A surface that mixes aromatic rings and small aliphatic groups with polar loops and scattered charges poses a double problem: a binder must cover the greasy parts while replacing the hydrogen bonds it takes from water. Such a site was the subject here, on an Ecp2 effector domain-containing protein from Sordariomycetes fungi, and the binder was an 81-residue miniprotein.

Target sequence: MYFAATIALFLGAASSALALPTPNVSTVAAAAAKVLVKVDLPAPNNWLTASRLYPSNVIAAYNAELAAYDAESWNAHILEKCQGFRDCTSTASYQGTNSGSTGGRYWFGEVYRGGPTTAADYERVPDASLGVTNSQMYTIKA

Starting binder: MVEKLVDEEVIKEIKKKVKEIEKNMPIAMVLSFKVKGLKHKALVIKQEDGGYMVFLFKPKKDDDDDDEEFTKRPPRPFILD

Structure prediction before any mutation:
Amino acid sequence: MYFAATIALFLGAASSALALPTPNVSTVAAAAAKVLVKVDLPAPNNWLTASRLYPSNVIAAYNAELAAYDAESWNAHILEKCQGFRDCTSTASYQGTNSGSTGGRYWFGEVYRGGPTTAADYERVPDASLGVTNSQMYTIKA
Amino acid sequence: MVEKLVDEEVIKEIKKKVKEIEKNMPIAMVLSFKVKGLKHKALVIKQEDGGYMVFLFKPKKDDDDDDEEFTKRPPRPFILD
Repeated sequence: MYFAATIALFLGAASSALALPTPNVSTVAAAAAKVLVKVDLPAPNNWLTASRLYPSNVIAAYNAELAAYDAESWNAHILEKCQGFRDCTSTASYQGTNSGSTGGRYWFGEVYRGGPTTAADYERVPDASLGVTNSQMYTIKA
Repeated sequence: MVEKLVDEEVIKEIKKKVKEIEKNMPIAMVLSFKVKGLKHKALVIKQEDGGYMVFLFKPKKDDDDDDEEFTKRPPRPFILD
């Protein structure tokens, strides 16, 4: 009198032990990061760059949908982009109205060469059709 | 609803010129062209995602040889489609 054999299926599981290398974050050297400081511009924040920088000193430009960022996180994103360019000396971040075929409101940002900026390097853009709001400007120190 | 600020014929010409050169286009370039008897300049910047941003300057009359055309005007940034 014998009990019926129990079916024991062990999946011959591949040992799924992933030997992940420990990331060595201490090997991520801090490059000589730029120190950028905010340019003090009076409210309202409807500023864009003026002719010394725009357009000849534009290195790169960026945009994003409004839902992806707020003003502070967008500005931080543009500051990070500036760190990626050796020649970058100033940044601009703002909301604006897309003048292209699709229209709509977006975050815009630019990174510039051309050395340190002052308030004299910026102009107010009060034109409602351009819709410049939440502008923030940063520069390397003189 | 936001009205378009840029003449659709200008947008079409920018798209045409970008398409003609995009295989060899640098990250940023200036396009010069005429639409409706006006001289236009546009700074076109290639995006990391393969799209383009455009900075369009205020146009000038065809008979104007002033070389300061684009440094005295606020930009009109827009997304090229």

All structures and binding changes described here were predicted by computation, not observed. Each step was compared with the parent sequence, meaning the best design up to that point.

The first step, L5V, shortened a binder loop residue that rested against target Ser99 and Ser129. Engagement of the target by the variant was predicted to persist essentially unchanged, and the parent sequence stayed. The binder shifted and valine only grazed Ser99, suggesting that leucine's contacts had contributed little.

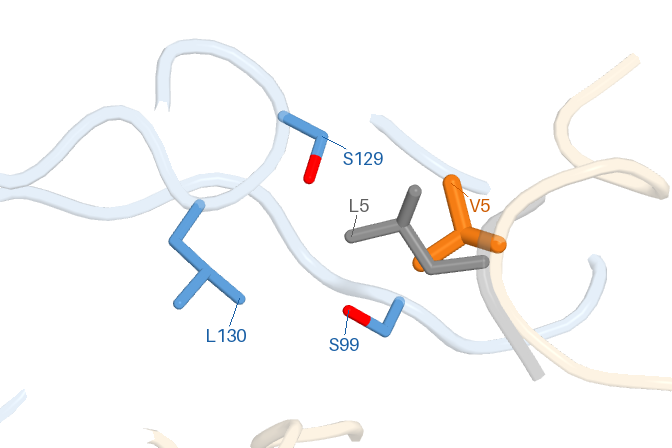
L5V near target Ser99, Ser129 and Leu130, with the old side chain gray, the new one orange and target residues blue. Throughout, dashed lines are the polar contacts of just the one model drawn; the text follows the consensus of the predictions, so the two can differ.

Step 2, F78W, enlarged a ring in the binder's fourth strand that lay along target Asn98, Ser99 and Gly100. Bearing this substitution, the binder was predicted to bind more strongly, and it became the parent sequence. Tryptophan kept only Ser99, but the binder resettled, bringing its Ile45, Phe57 and Arg76 against target Val58, Ser56 and Leu48, respectively, while other contacts lapsed. The benefit may have come from this repositioning.

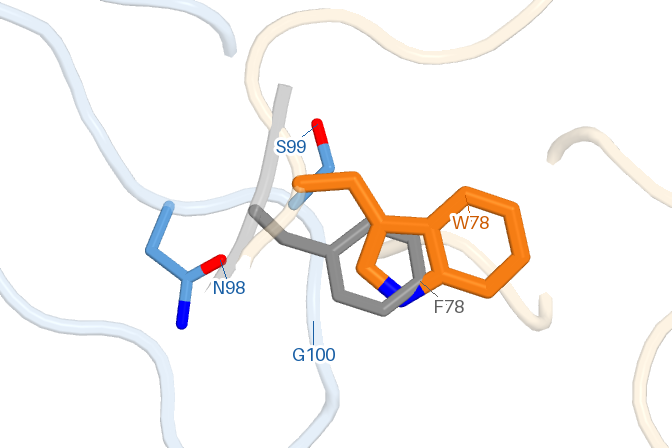
F78W beside target Asn98, Ser99 and Gly100.

Step 3 was R76K. This fourth-strand arginine touched target Leu48 and Tyr54, hydrogen-bonded with Thr49 and Ser99, and formed a salt bridge with Glu123. For R76K, the model expected binding to fall sharply. In a shifted arrangement, lysine reached only Ser99. Positive charge alone seemed insufficient: arginine's flat guanidinium group can bridge partners in ways that lysine's amine cannot.

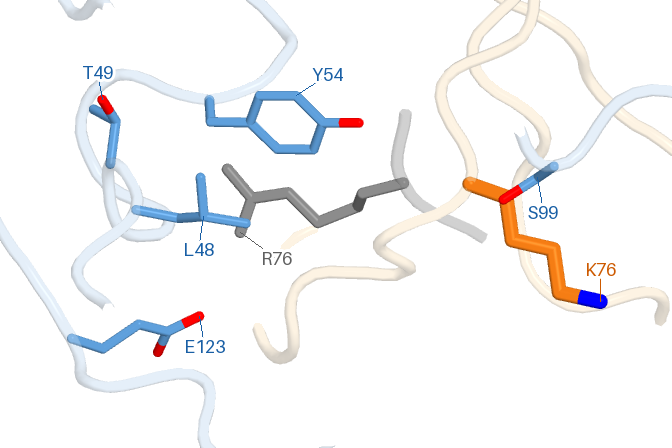
R76K among target Leu48, Thr49, Tyr54, Ser99 and Glu123.

Step 4, V2S, altered a binder loop residue whose backbone hydrogen-bonded to that of target Ser99. Predicted engagement waned. Serine made no lasting contact, and binder Gln47 and Asp81 lost hydrogen bonds too. Since serine has the same backbone groups, valine may have helped by holding the chain in position.

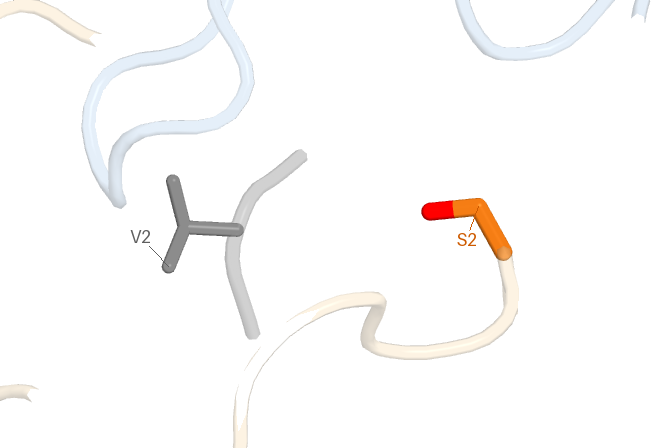
V2S, with the old binder laid onto the new pose and no target residue close enough to draw.

Step 5, D81S, changed the binder's last residue, which nestled against target Ser101 and Thr102 and hydrogen-bonded to both. With this substitution, the binder was predicted to bind far less strongly. It could not be placed reliably, so any explanation is tentative, but a short hydroxyl may have been a poor substitute for a carboxylate accepting hydrogen bonds from this loop.

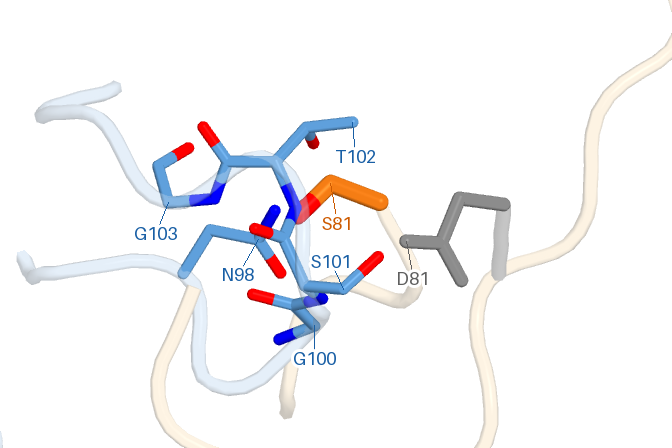
D81S laid onto the earlier design's pose, near target Ser101 and Thr102.

Step 6, R73I, replaced a binder loop arginine that just brushed target Glu123. The model expected binding to fall steeply. Isoleucine found no stable partner, and binder Asp81 lost its hydrogen bond to target Thr102. These small contact changes did not readily explain so large a drop.

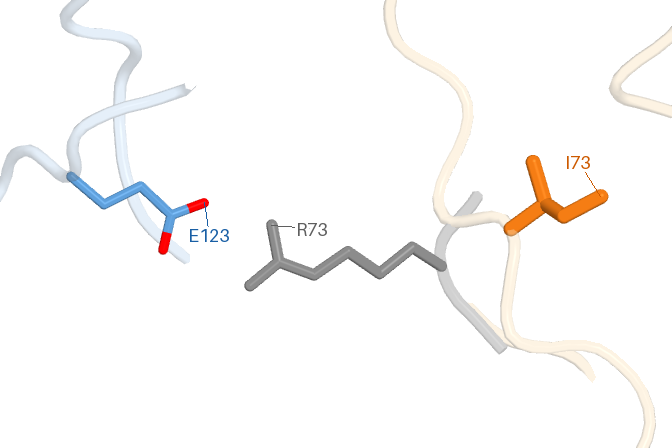
R73I near target Glu123.

Step 7 combined L43H and R76A. Leu43, in the binder's second strand, touched target Val58, while Arg76 held its network around target Thr49 and Glu123. Engagement by the double variant was predicted to wane greatly, and no dependable arrangement emerged. Losing arginine could have sufficed, given step 3, so histidine's effect remained unknown.

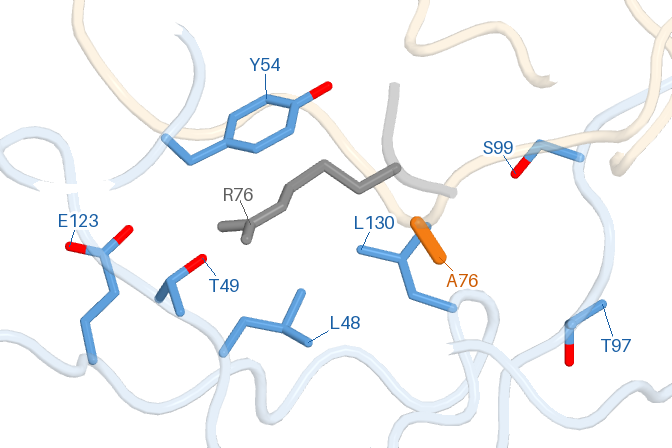
R76A among target Leu48, Thr49, Tyr54 and Glu123.

Step 8 paired M53R with R76K. Met53, in the binder's third strand, lay against target Ala61, Tyr62, Asn63 and Phe108, and Arg76 had the same partners as before. Bearing both, the binder was predicted to bind much less strongly, with its placement uncertain. Burying a charge at position 53 would plausibly be costly, but R76K had already caused a large predicted loss alone.

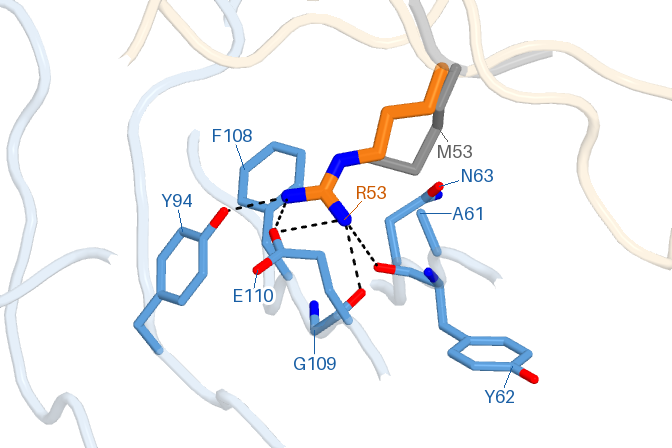
M53R near target Ala61, Tyr62, Asn63 and Phe108.

Step 9 introduced I45M and F55R on neighboring binder strands. Ile45 covered target Val58 and Ala60, and Phe55 met Tyr54, Ala61 and Glu110. For this pair, the model expected binding to fall heavily, and it offered no trustworthy complex. Any attraction of arginine to Glu110 apparently failed to repay disturbed nonpolar packing, although the two mutations could not be separated.

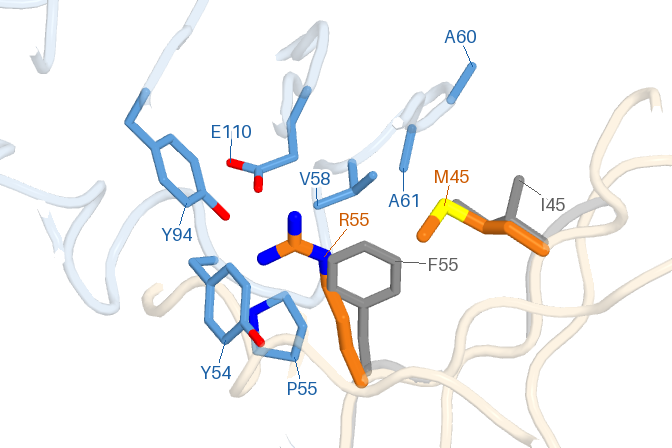
F55R and I45M laid onto the earlier design's pose, near target Tyr54, Val58, Ala60, Ala61 and Glu110.

Step 10 joined P77I and W78M in the binder's fourth strand. Pro77 touched target Tyr94 and Phe108 and hydrogen-bonded through its backbone to Ser99, which Trp78 also contacted. Predicted engagement intensified, and both mutations entered the parent sequence. Isoleucine retained the aromatic partners and a backbone bond to Ser99, while methionine reached Ser99 and Gly100. The binder shifted, its Val6 gaining a backbone bond to target Ser99. Isoleucine's preference for strands and methionine's flexibility could each have helped, but neither was tested alone.

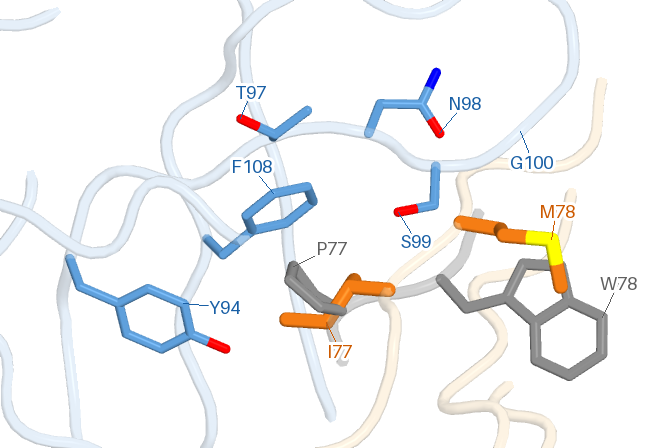
P77I and W78M beside target Tyr94, Ser99, Gly100 and Phe108.

Step 11, R73F, changed the binder's loop arginine, which by then had no persistent target contact. Bearing this substitution, the binder was predicted to bind more strongly, and the mutation was carried forward. The ring settled among target Leu48, Ala50, Glu123 and Val125, and neighboring binder Lys72 gained a backbone hydrogen bond to target Tyr54 and contact with Pro55. Isoleucine had made no such contacts, so reach and flat shape probably mattered beyond greasiness, though the parent sequence had also changed.

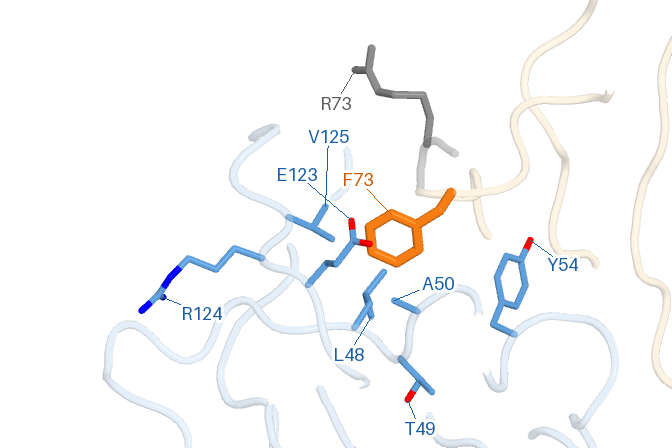
R73F among target Leu48, Ala50, Glu123 and Val125.

Step 12, T71W, enlarged a binder loop residue that had no regular target partner. The model expected binding to fall. Tryptophan reached target Pro55, but binder Phe57 lost that contact, and the hydrogen bonds from binder Lys72 to target Tyr54 and binder Gln47 to target Asn63 disappeared. The new contact seemed to cost more than it supplied.

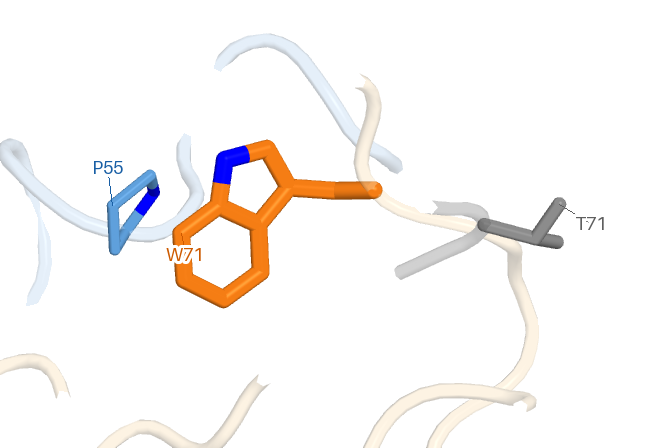
T71W beside target Pro55.

Step 13, A28V, changed a residue in the binder's first strand that skimmed target Val58. Engagement by the variant was predicted to wane. Valine touched Val58 and Ile59 only lightly. The contacts gave no clear cause, though a branched side chain may have crowded the binder's own fold.

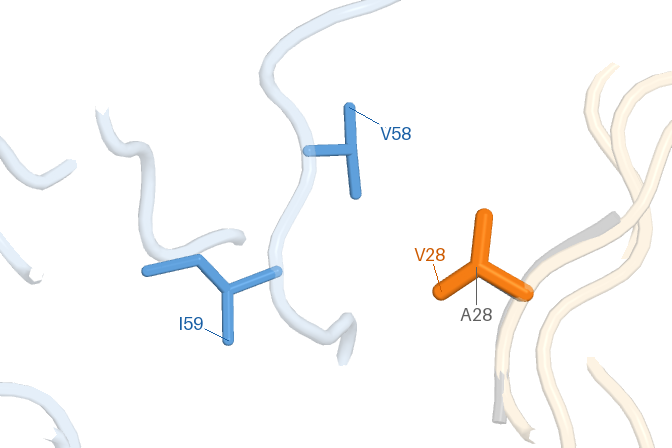
A28V near target Val58 and Ile59.

Step 14, P74D, replaced a binder loop proline resting on target Val125 and Leu130. With this substitution, the binder was predicted to bind far less strongly. Aspartate left both partners and made a backbone hydrogen bond to target Tyr54, while binder Lys72 and Gln47 lost their bonds to Tyr54 and Asn63. A carboxylate probably suited this nonpolar patch poorly, and the loop also lost proline's rigidity.

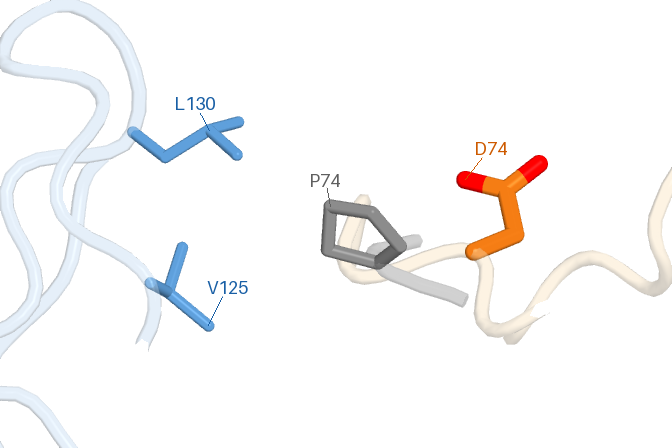
P74D near target Val125 and Leu130.

Step 15, D7P, altered an early binder loop residue with no sustained target contact. The model expected binding to hold about level, so the parent sequence was retained. Proline also stayed clear of the target. At target Ser101, contact with binder Ile11 replaced a hydrogen bond from binder Glu8, apparently an even exchange.

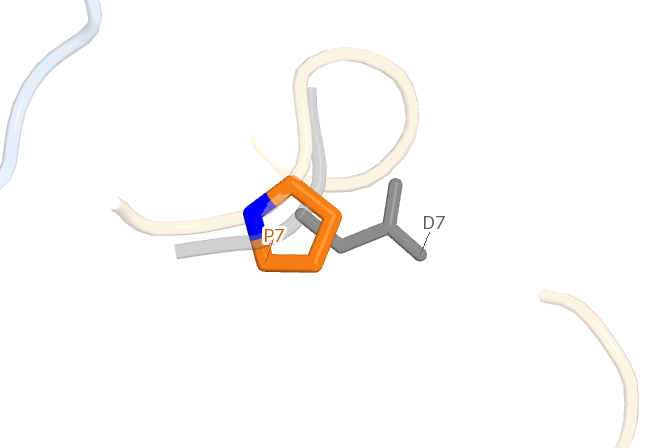
D7P, with no target residue close enough to draw.

Step 16, K4G, removed a binder loop side chain that glanced off target Ser129. Predicted engagement persisted roughly unchanged, and the mutation was not adopted. Glycine made a backbone hydrogen bond to target Ser99, whose value may have been offset by greater chain flexibility.

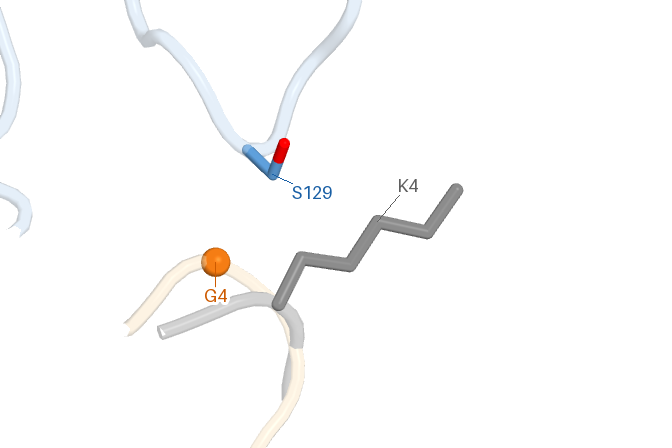
K4G near target Ser129.

Step 17 combined K58G and P74I in the binder's loops. Lys58 had no consistent target contact, whereas Pro74 lay on target Val125 and Leu130. Bearing both, the binder was predicted to bind less strongly. Glycine remained unengaged and isoleucine kept proline's partners, yet binder Lys72 and Gln47 again lost hydrogen bonds. Either mutation could have loosened a loop. The smaller drop than with P74D was consistent with a nonpolar preference at position 74.

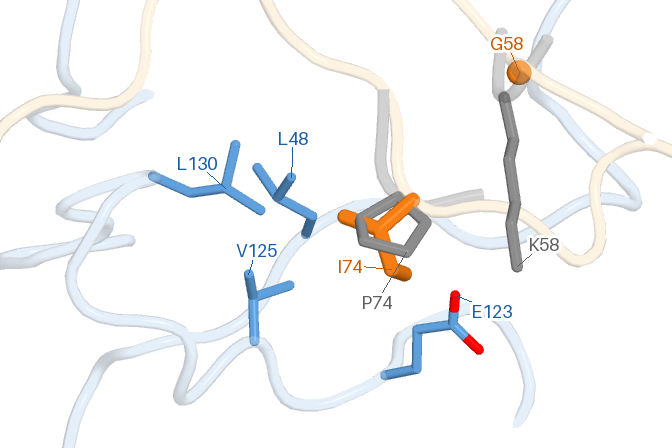
P74I and K58G, shown with target Leu48, Glu123, Val125 and Leu130.

Step 18, Q47E, changed a glutamine in the binder's second strand that hydrogen-bonded to target Asn63 and the backbone of Ala61. The model expected binding to fall sharply. Glutamate kept only the Asn63 bond. Although similar in shape, it cannot donate a hydrogen bond to a backbone carbonyl as an amide can, and its charge is costlier to bury, which probably explained the loss.

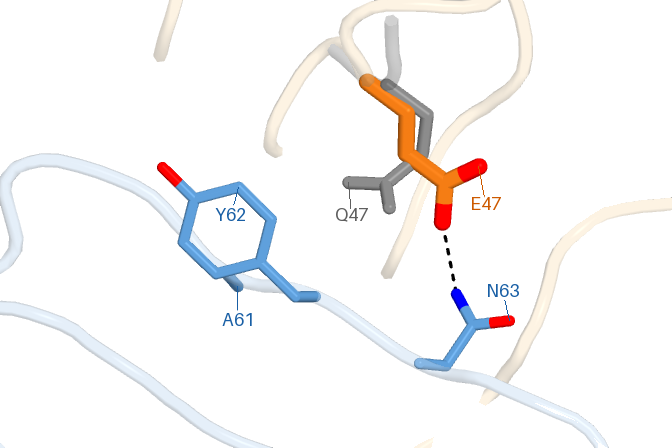
Q47E beside target Ala61, Tyr62 and Asn63.

Step 19, A28G, removed the binder methyl group that skimmed target Val58. Engagement by the variant was predicted to wane greatly. Glycine made no enduring contact, and binder Lys72 lost its bond to target Tyr54. Since valine had also fared worse, alanine may have offered a useful compromise, steadying the strand without crowding it.

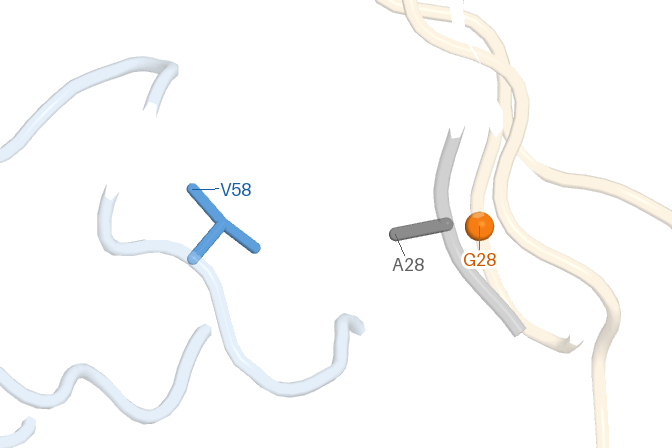
A28G near target Val58.

The best design overall was therefore that of step 11, carrying R73F, P77I and F78M relative to the start. Its predicted binding was far better than the starting binder's, and its interface was modelled with confidence.

Final binder: MVEKLVDEEVIKEIKKKVKEIEKNMPIAMVLSFKVKGLKHKALVIKQEDGGYMVFLFKPKKDDDDDDEEFTKFPPRIMILD

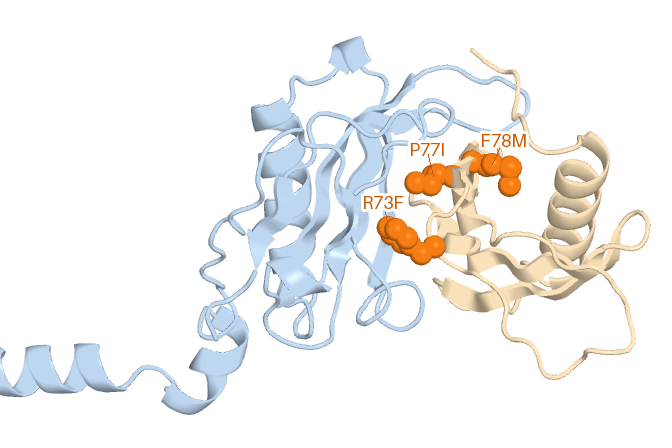
The final complex, with the target pale blue, the binder pale orange and side chains differing from the start as orange spheres.

Taken together, the predictions favored nonpolar cover anchored by precise polar groups. Binder Leu43, Ile45, Met53 and Phe55 covered the target's stretch from Tyr54 to Asn63, although none was tested singly. Binder Ile77 and Ile79 met the target's aromatic rings around Phe108, with backbone bonds to Ser99 and Asn98, and Met78 lay along that same target loop. An aromatic ring at binder position 73 suited the target patch around Leu48 and Val125, with proline preferred beside it at 74 and alanine at 28.

Among the binder's polar residues, the predictions favored an amide at 47 and arginine at 76, which in the final model paired with target Asp127 and Ser129 instead of Glu123. Aspartate at 81 and valine at 2 were preferred over serine when tested, though neither featured among the final contacts. Positions 4, 5 and 7 tolerated the changes tried. The predictions argued against new charges on nonpolar patches, extra bulk at 71, and seemingly conservative swaps that sacrificed a hydrogen-bond donor or its geometry.